# Designing a minibinder against 4,5-dioxygenase

The target is 4,5-dioxygenase: MNTNTDIAGFHAHIYFDTASREAAARVREGLGAKFDVRLGRWHEQPVGPHPKSMYQVAFLPHQFGEVVPWLMVNREGLDILVHPETGDDVKDHTDNSLWLGEKLPLNIEFLQRLKTI

The starting binder is: VSAAETRQQIRLLGALTEQVKQNPEYADRLSDDAKRLFRRATNLVRAGAIRSEELRRVLAELDRYTGPSDWF

Predicted complex (target, then binder):
């Protein structure tokens, strides 16, 4: 079967609050020490579609099978969104998304407004 | 500047514009330098300079202060 799935990369978003920030820091340190991933900035207030504090982790498709299982067992109870980069931001944050822990209420309307640009 | 790069730059500027519009506290926290860069980027787009090297440079510099390059 030949499917046309052009995935340029993956993002993980590690969500936290004041009480769990130290756990998020340990997870971030572990990711950087174990994998050659791109660690985004700490966002200590909601930005974009995100309902709370998070940082992004960007990685390549061939790293998926190592990064995601590591997060499954090392997330320390943090909620994590994993999604592909397919060129469709709305779909990537909805139908194409994978959640570790609880699924959080994303501001999808933010993303929908950007599609009109 | 390539068409693909131009689309990304416009998307990032649009995301920042929407963020500022929806979130007054976010807008209030922007430094004076970030506000000036944001205004300059907006003015360049309004003037039709969407493929200009100046817009590219302004958005890259704005991203050092704030920007949606790692939001999505």
């Amino acid at each position: 079967m030949n499917t046309n799935t052009d995935i340029a990369g993956f993002h993980a978003h590690i969500y936290f609050d004041t009480a769990s920030r130290e756990a998020a820091a340990r997870v971030r340190e572990g990711l950087g020490a174990k994998f050659d991933v791109r660690l985004g900035r700490w966002h200590e207030q909601p930005v974009g579609p995100h309902p709370k504090s998070m940082y992004q982790v960007a990685f390549l498709p061939h790293q998926f099978g190592e990064v995601v299982p590591w997060l499954m067992v090392n997330r320390e109870g943090l909620d994590i969104l994993v999604h592909p980069e397919t060129g469709d931001d709305v779909k990537d944050h909805t139908d194409n998304s994978l959640w570790l822990g609880e699924k959080l209420p994303l501001n999808i309307e933010f993303l929908q407004r950007l599609k009109t640009i | 500047v390539s068409a693909a790069e131009t689309r990304q730059q416009i998307r990032l500027l649009g995301a920042l514009t929407e963020q500022v519009k929806q979130n007054p506290e976010y807008a209030d926290r922007l430094s004076d330098d970030a506000k000036r860069l944001f205004r300059r980027a907006t003015n360049l787009v309004r003037a039709g300079a969407i493929r200009s090297e100046e817009l590219r440079r302004v958005l890259a510099e704005l991203d050092r202060y704030t920007g949606p390059s790692d939001w999505f």

Every structure and binding outcome described here is a computed prediction, with no experimental measurement behind it.

## The helical contacts and the adjoining loop

The first round makes the change Y65E in the binder's fourth helix, and predicted binding is stronger. Tyr65 has no lasting partner, while Glu65 just reaches target Arg41. Charge attraction is possible, but so marginal a contact explains little. This variant becomes the current lead.

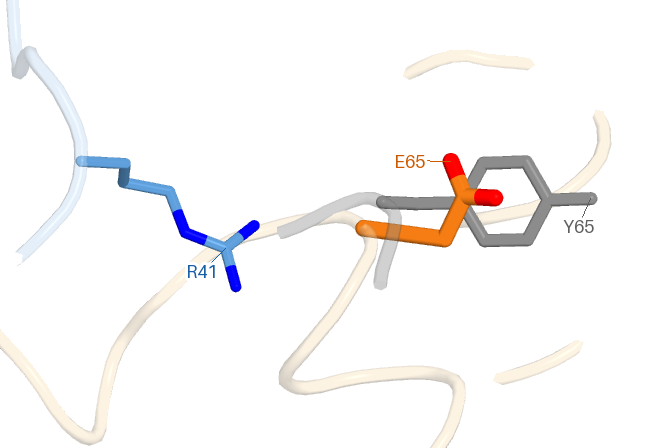
Y65E is shown near target Arg41, with the old side chain gray, the new one orange and the target blue. In every panel, a dashed line is a polar contact in that particular model; the discussion ignores those that don't recur across predictions.

R11K+G14A+V20S, all in the first helix, scores above the current lead and replaces it. Lys11 preserves the salt bridge to target Asp89, and position 20 stays out of contact. Ala14 rests against target Ile117, which glycine only grazes. The added methyl group may improve hydrophobic packing, although its effect is not isolated.

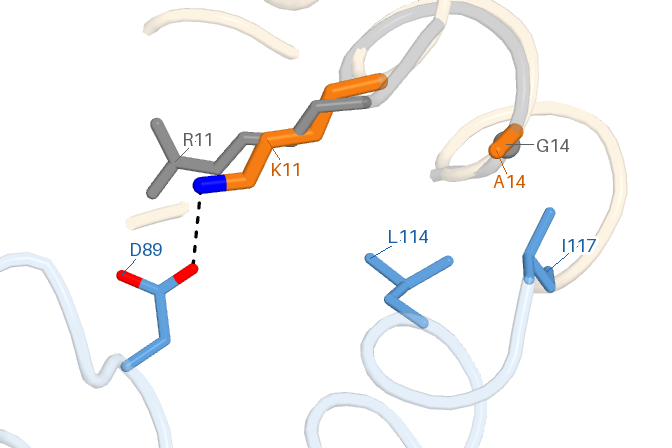
R11K+G14A is shown with target Asp89, Leu114 and Ile117.

D70H, in the binder's terminal loop, gives a poorer predicted binder and is dropped. Histidine keeps the hydrogen bonds to target Arg41 and Gln56, but loses aspartate's salt bridge to target Arg38 and hydrogen bond to His43. A small carboxylate seems better suited to this basic, polar patch.

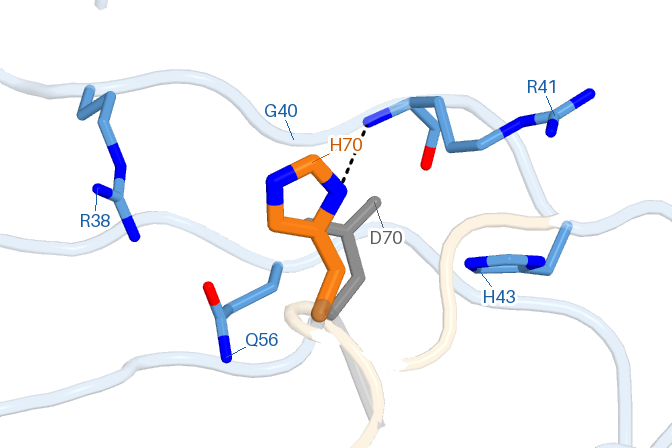
D70H is shown among target Arg38, Arg41, His43 and Gln56.

Y26I+R64L+E65Q scores far below the current lead. In the fourth helix, position 64 keeps its backbone hydrogen bond to target Arg41, and position 65 remains peripheral. In the second helix, Tyr26 lies against target Gln45, whereas the shorter Ile26 only brushes Pro46. Lost aromatic packing may contribute, but the changes cannot be separated.

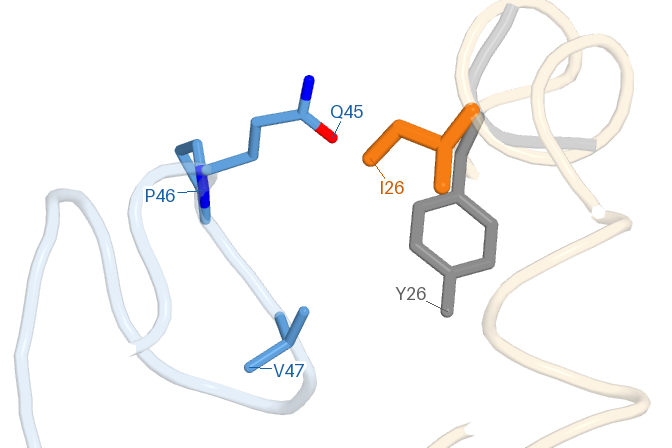
Y26I is shown beside target Gln45, Pro46 and Val47.

K21R+L55F+P68V is predicted to stabilize the complex and is carried forward. In the first helix, Arg21 sits near the like-charged target Arg113, just as lysine does. Positions 55, in the fourth helix, and 68, in the loop, have no persistent target contact before or after. The benefit may be indirect: binder Ala15 gains packing with target Phe110, and binder Phe72 gains contacts with target His83 and Asp89.

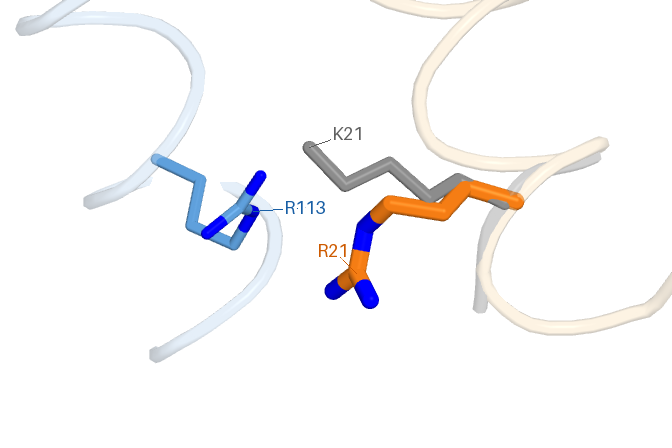
K21R is shown next to target Arg113.

## The terminal loop and the surface around target Phe110

With the loop changes G67Y+W71V+F72Q, the design is far less likely to bind, by the model. In the current lead, Trp71 covers target Val47, Gly48 and Phe110, while binder Phe72 meets target Asp89, Leu111 and Leu114. Removing both aromatic side chains plausibly sacrifices this packing, but the variant cannot be placed reliably enough to tell.

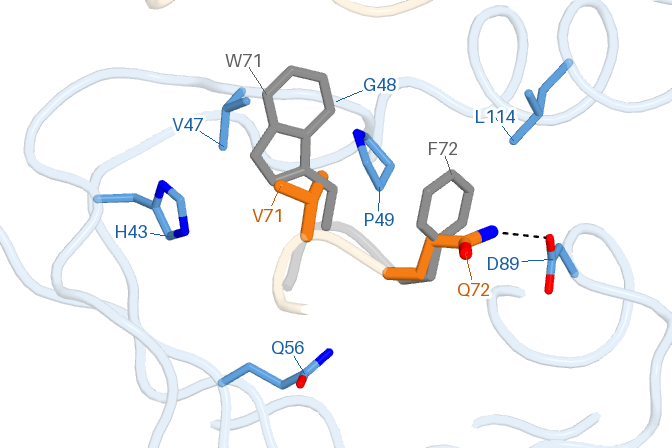
W71V+F72Q is shown with target Val47, Gly48, Asp89 and Leu114.

R64D+E65R+W71Y makes predicted binding much weaker. Positions 64 and 65 retain their backbone hydrogen bonds to target Arg41, but Tyr71 lacks tryptophan's contact with target Phe110. The binder shifts, and its Lys11, Ala14 and Ala15 lose their partners. New contacts through binder Arg36, Arg39 and Ser69 apparently do not compensate.

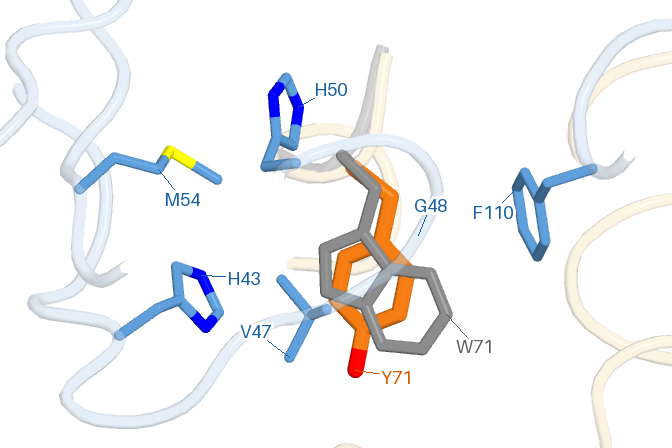
W71Y is shown among target Val47, Gly48, His50 and Phe110.

A15E+E18Q+R64A is predicted to destabilize the complex greatly. No dependable arrangement emerges, so only the old contacts offer clues. Binder Ala15 and Glu18 both lie against target Phe110, and Glu18 forms a salt bridge with target Arg113. Placing a charge against the aromatic ring while neutralizing the arginine's partner could be costly.

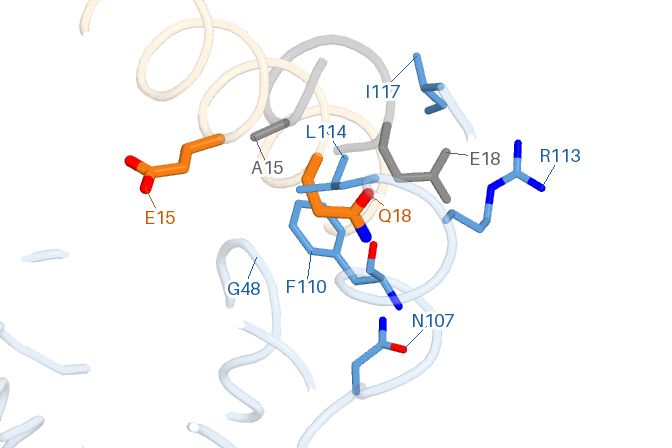
A15E+E18Q is laid onto the earlier design's pose, near target Phe110, Arg113 and Leu114.

R64W+G67Y+D70Y yields a far poorer predicted binder, again with an uncertain placement. In the current lead, Gly67 skirts target Arg41 and His43, and binder Asp70 hydrogen-bonds to both. Bulky aromatic side chains may crowd this region as well as remove the carboxylate.

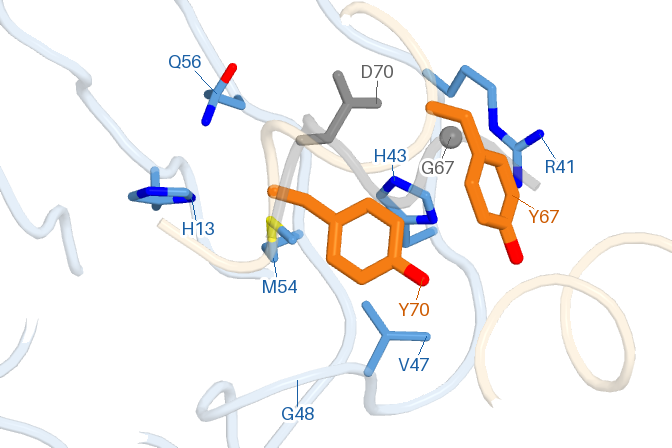
G67Y+D70Y is shown with target Arg41, His43 and Gln56.

## Helix edges and the loop's aromatic residues

The reversion R21K scores about level with the current lead, which keeps Arg21. Lys21 has no stable contact and is no longer close to target Arg113. Since either residue serves, the earlier gain from K21R+L55F+P68V probably owes more to one or both of the other changes.

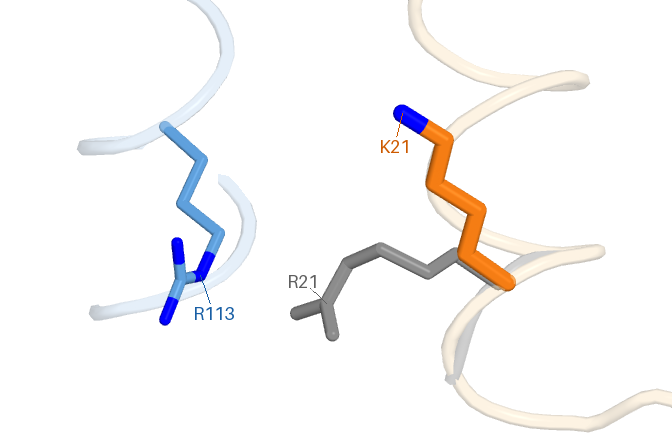
R21K is shown beside target Arg113.

A14V+Y26F+F72Q scores below the current lead. Val14 adds packing with target Leu114, while binder Phe26 only skims target Val47, where tyrosine makes firm contact. Gln72 maintains backbone hydrogen bonds to target His11, His83 and His93 but loses phenylalanine's packing. Those bonds apparently cannot offset the packing lost at positions 26 and 72.

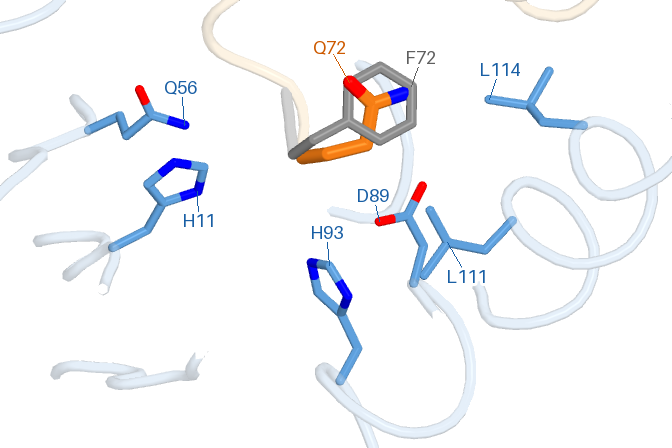
F72Q is shown with target His11, Asp89, His93, Leu111 and Leu114.

W71K alone makes predicted binding far weaker. Lysine still touches target Val47, Gly48 and Phe110 and keeps the backbone hydrogen bond to His50, so its list of partners does not explain the loss. A flexible, charged chain probably fills this largely nonpolar site less well than a broad indole ring.

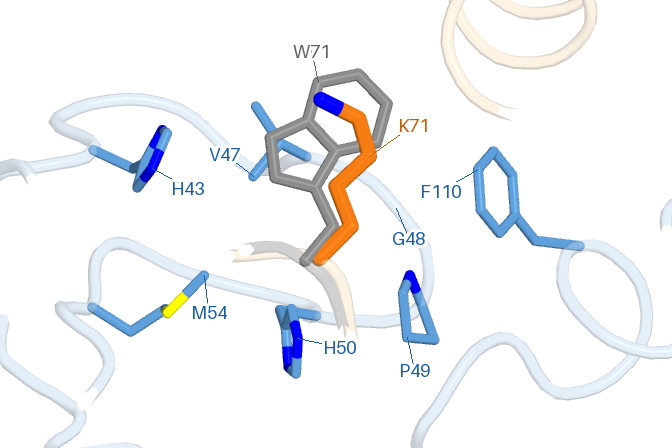
W71K is shown among target Val47, Gly48, His50 and Phe110.

R29K, in the second helix, leaves predicted binding essentially unchanged and is not adopted. Arg29 only grazes target Gln45, and lysine finds no regular partner, suggesting that there is little to lose here.

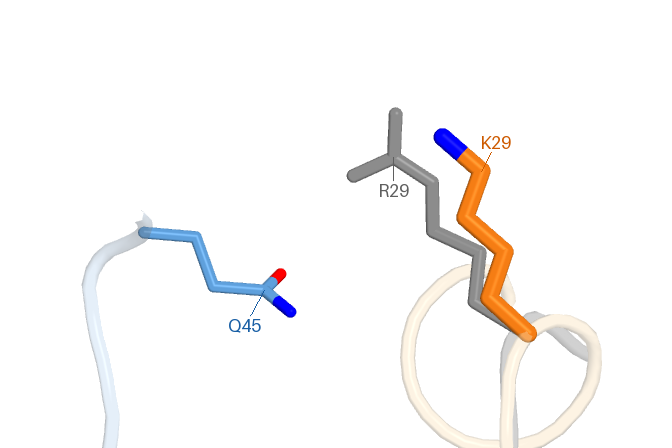
R29K is shown near target Gln45.

E65R is about as likely to bind as the current lead, by the model, and Glu65 stays. Both residues hydrogen-bond to target Arg41 through their backbone, which may explain why reversing the charge is tolerated. This argues against charge attraction as the source of the first round's gain.

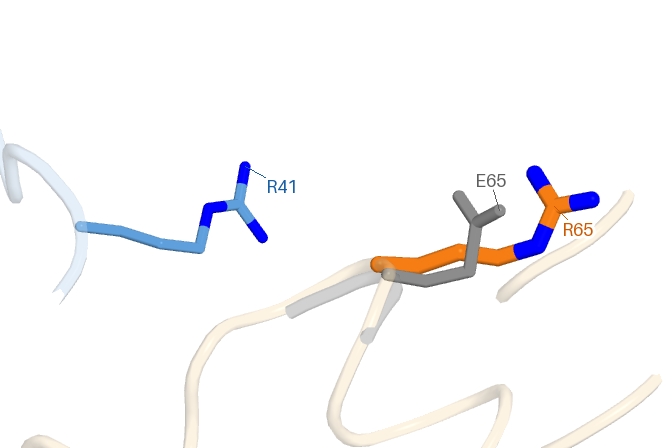
E65R is shown next to target Arg41.

W71F is predicted to destabilize the complex severely. Phenylalanine keeps the contacts with target Val47, Gly48 and His50 but loses Phe110. As in the Tyr71 variant, the binder shifts and its Lys11, Ala14 and Ala15 disengage. Aromatic character alone therefore seems insufficient, and tryptophan's larger ring system may help hold the first helix in place.

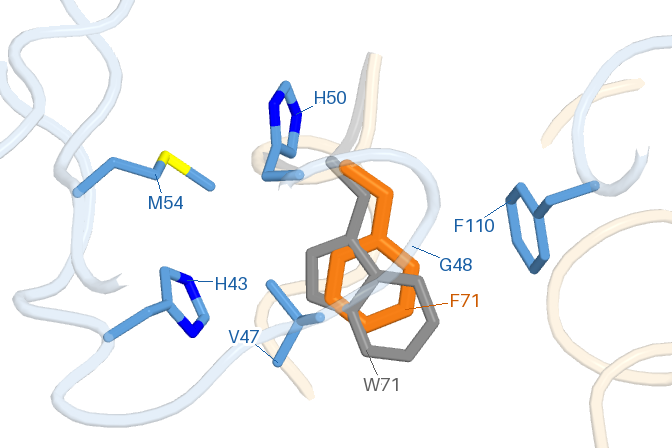
W71F is shown with target Val47, Gly48, His50 and Phe110.

Q19M+T66Y+W71T scores far below the current lead. In the first helix, Met19 contacts target Val47 and Phe110 but cannot reproduce glutamine's hydrogen bonds to the backbone of target Pro46 and Gly48. Binder Tyr66, in the fourth helix, finds no partner, and Thr71 trades target Gly48 and Phe110 for His43 and Met54. Losing either the amide or the indole could account for the decline.

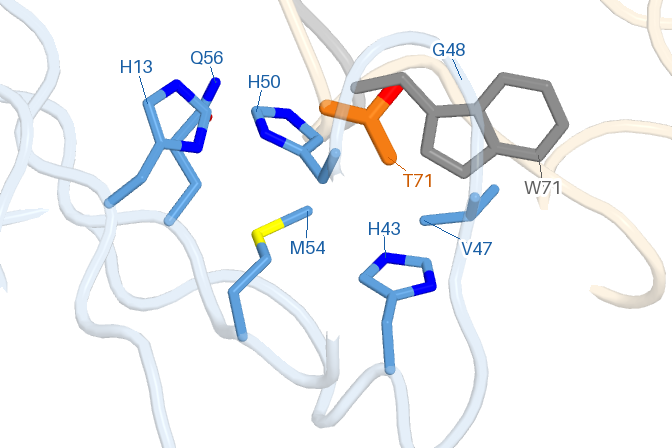
W71T is shown among target His43, Val47, His50 and Met54.

A14L+W71A+F72Y is a poorer predicted binder and is set aside. Leu14 still meets target Ile117, but the packing of binder Ala71 shrinks to target Val47, and that of binder Tyr72 to target Leu114. Tyr72 also loses backbone hydrogen bonds to target His83 and His93. The contacts do not explain why the penalty is milder than in other rounds that replace Trp71.

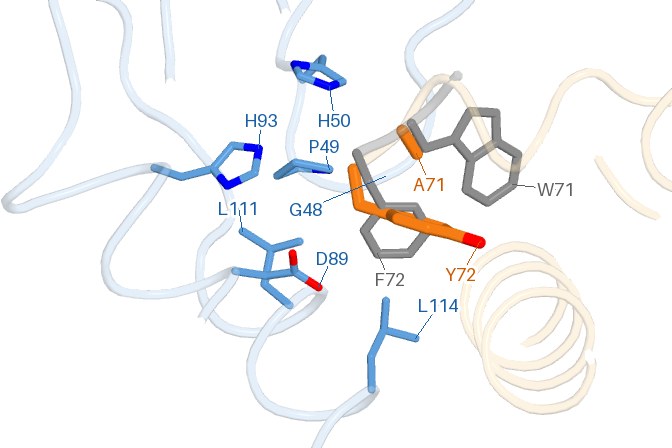
W71A+F72Y is shown with target Gly48, His50, His93 and Leu114.

## The interface as a whole

The best design carries R11K+G14A+V20S+K21R+L55F+Y65E+P68V. Its interface is confidently modelled, and its predicted binding is far stronger than that of the starting binder.

Its sequence is: VSAAETRQQIKLLAALTEQSRQNPEYADRLSDDAKRLFRRATNLVRAGAIRSEEFRRVLAELDRETGVSDWF

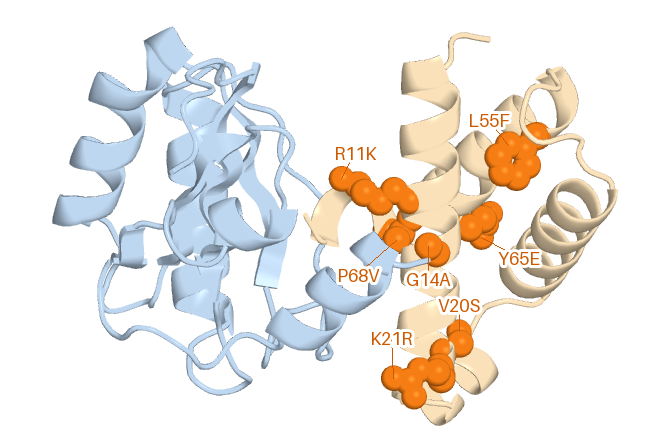
The final complex is shown with the target pale blue, the binder pale orange and side chains that differ from the start as orange spheres.

The predictions favor a binder anchored by its terminal loop. The clearest preferences, each isolated by single changes, are tryptophan at position 71, against target Val47, Gly48 and Phe110, and aspartate at position 70, beside target Arg41 and His43. Phenylalanine at position 72, against target Leu111 and Leu114, is supported only by combined changes.

Along the helices, where the evidence is also less direct, the favored design has a positive residue at position 11 for target Asp89, and small nonpolar residues at 14 and 15 for target Ile117 and Phe110. It pairs binder Glu18 with target Arg113, and sets binder Gln19 and Tyr26 against the target loop around Val47. Positions 21 and 29 tolerate lysine or arginine, and position 65 accepts either charge.

The predictions disfavor replacing Trp71, even with another aromatic residue. They also disfavor combinations that add bulk near target Arg41, put a charge at binder position 15, or remove the polar interactions of binder Glu18 and Gln19.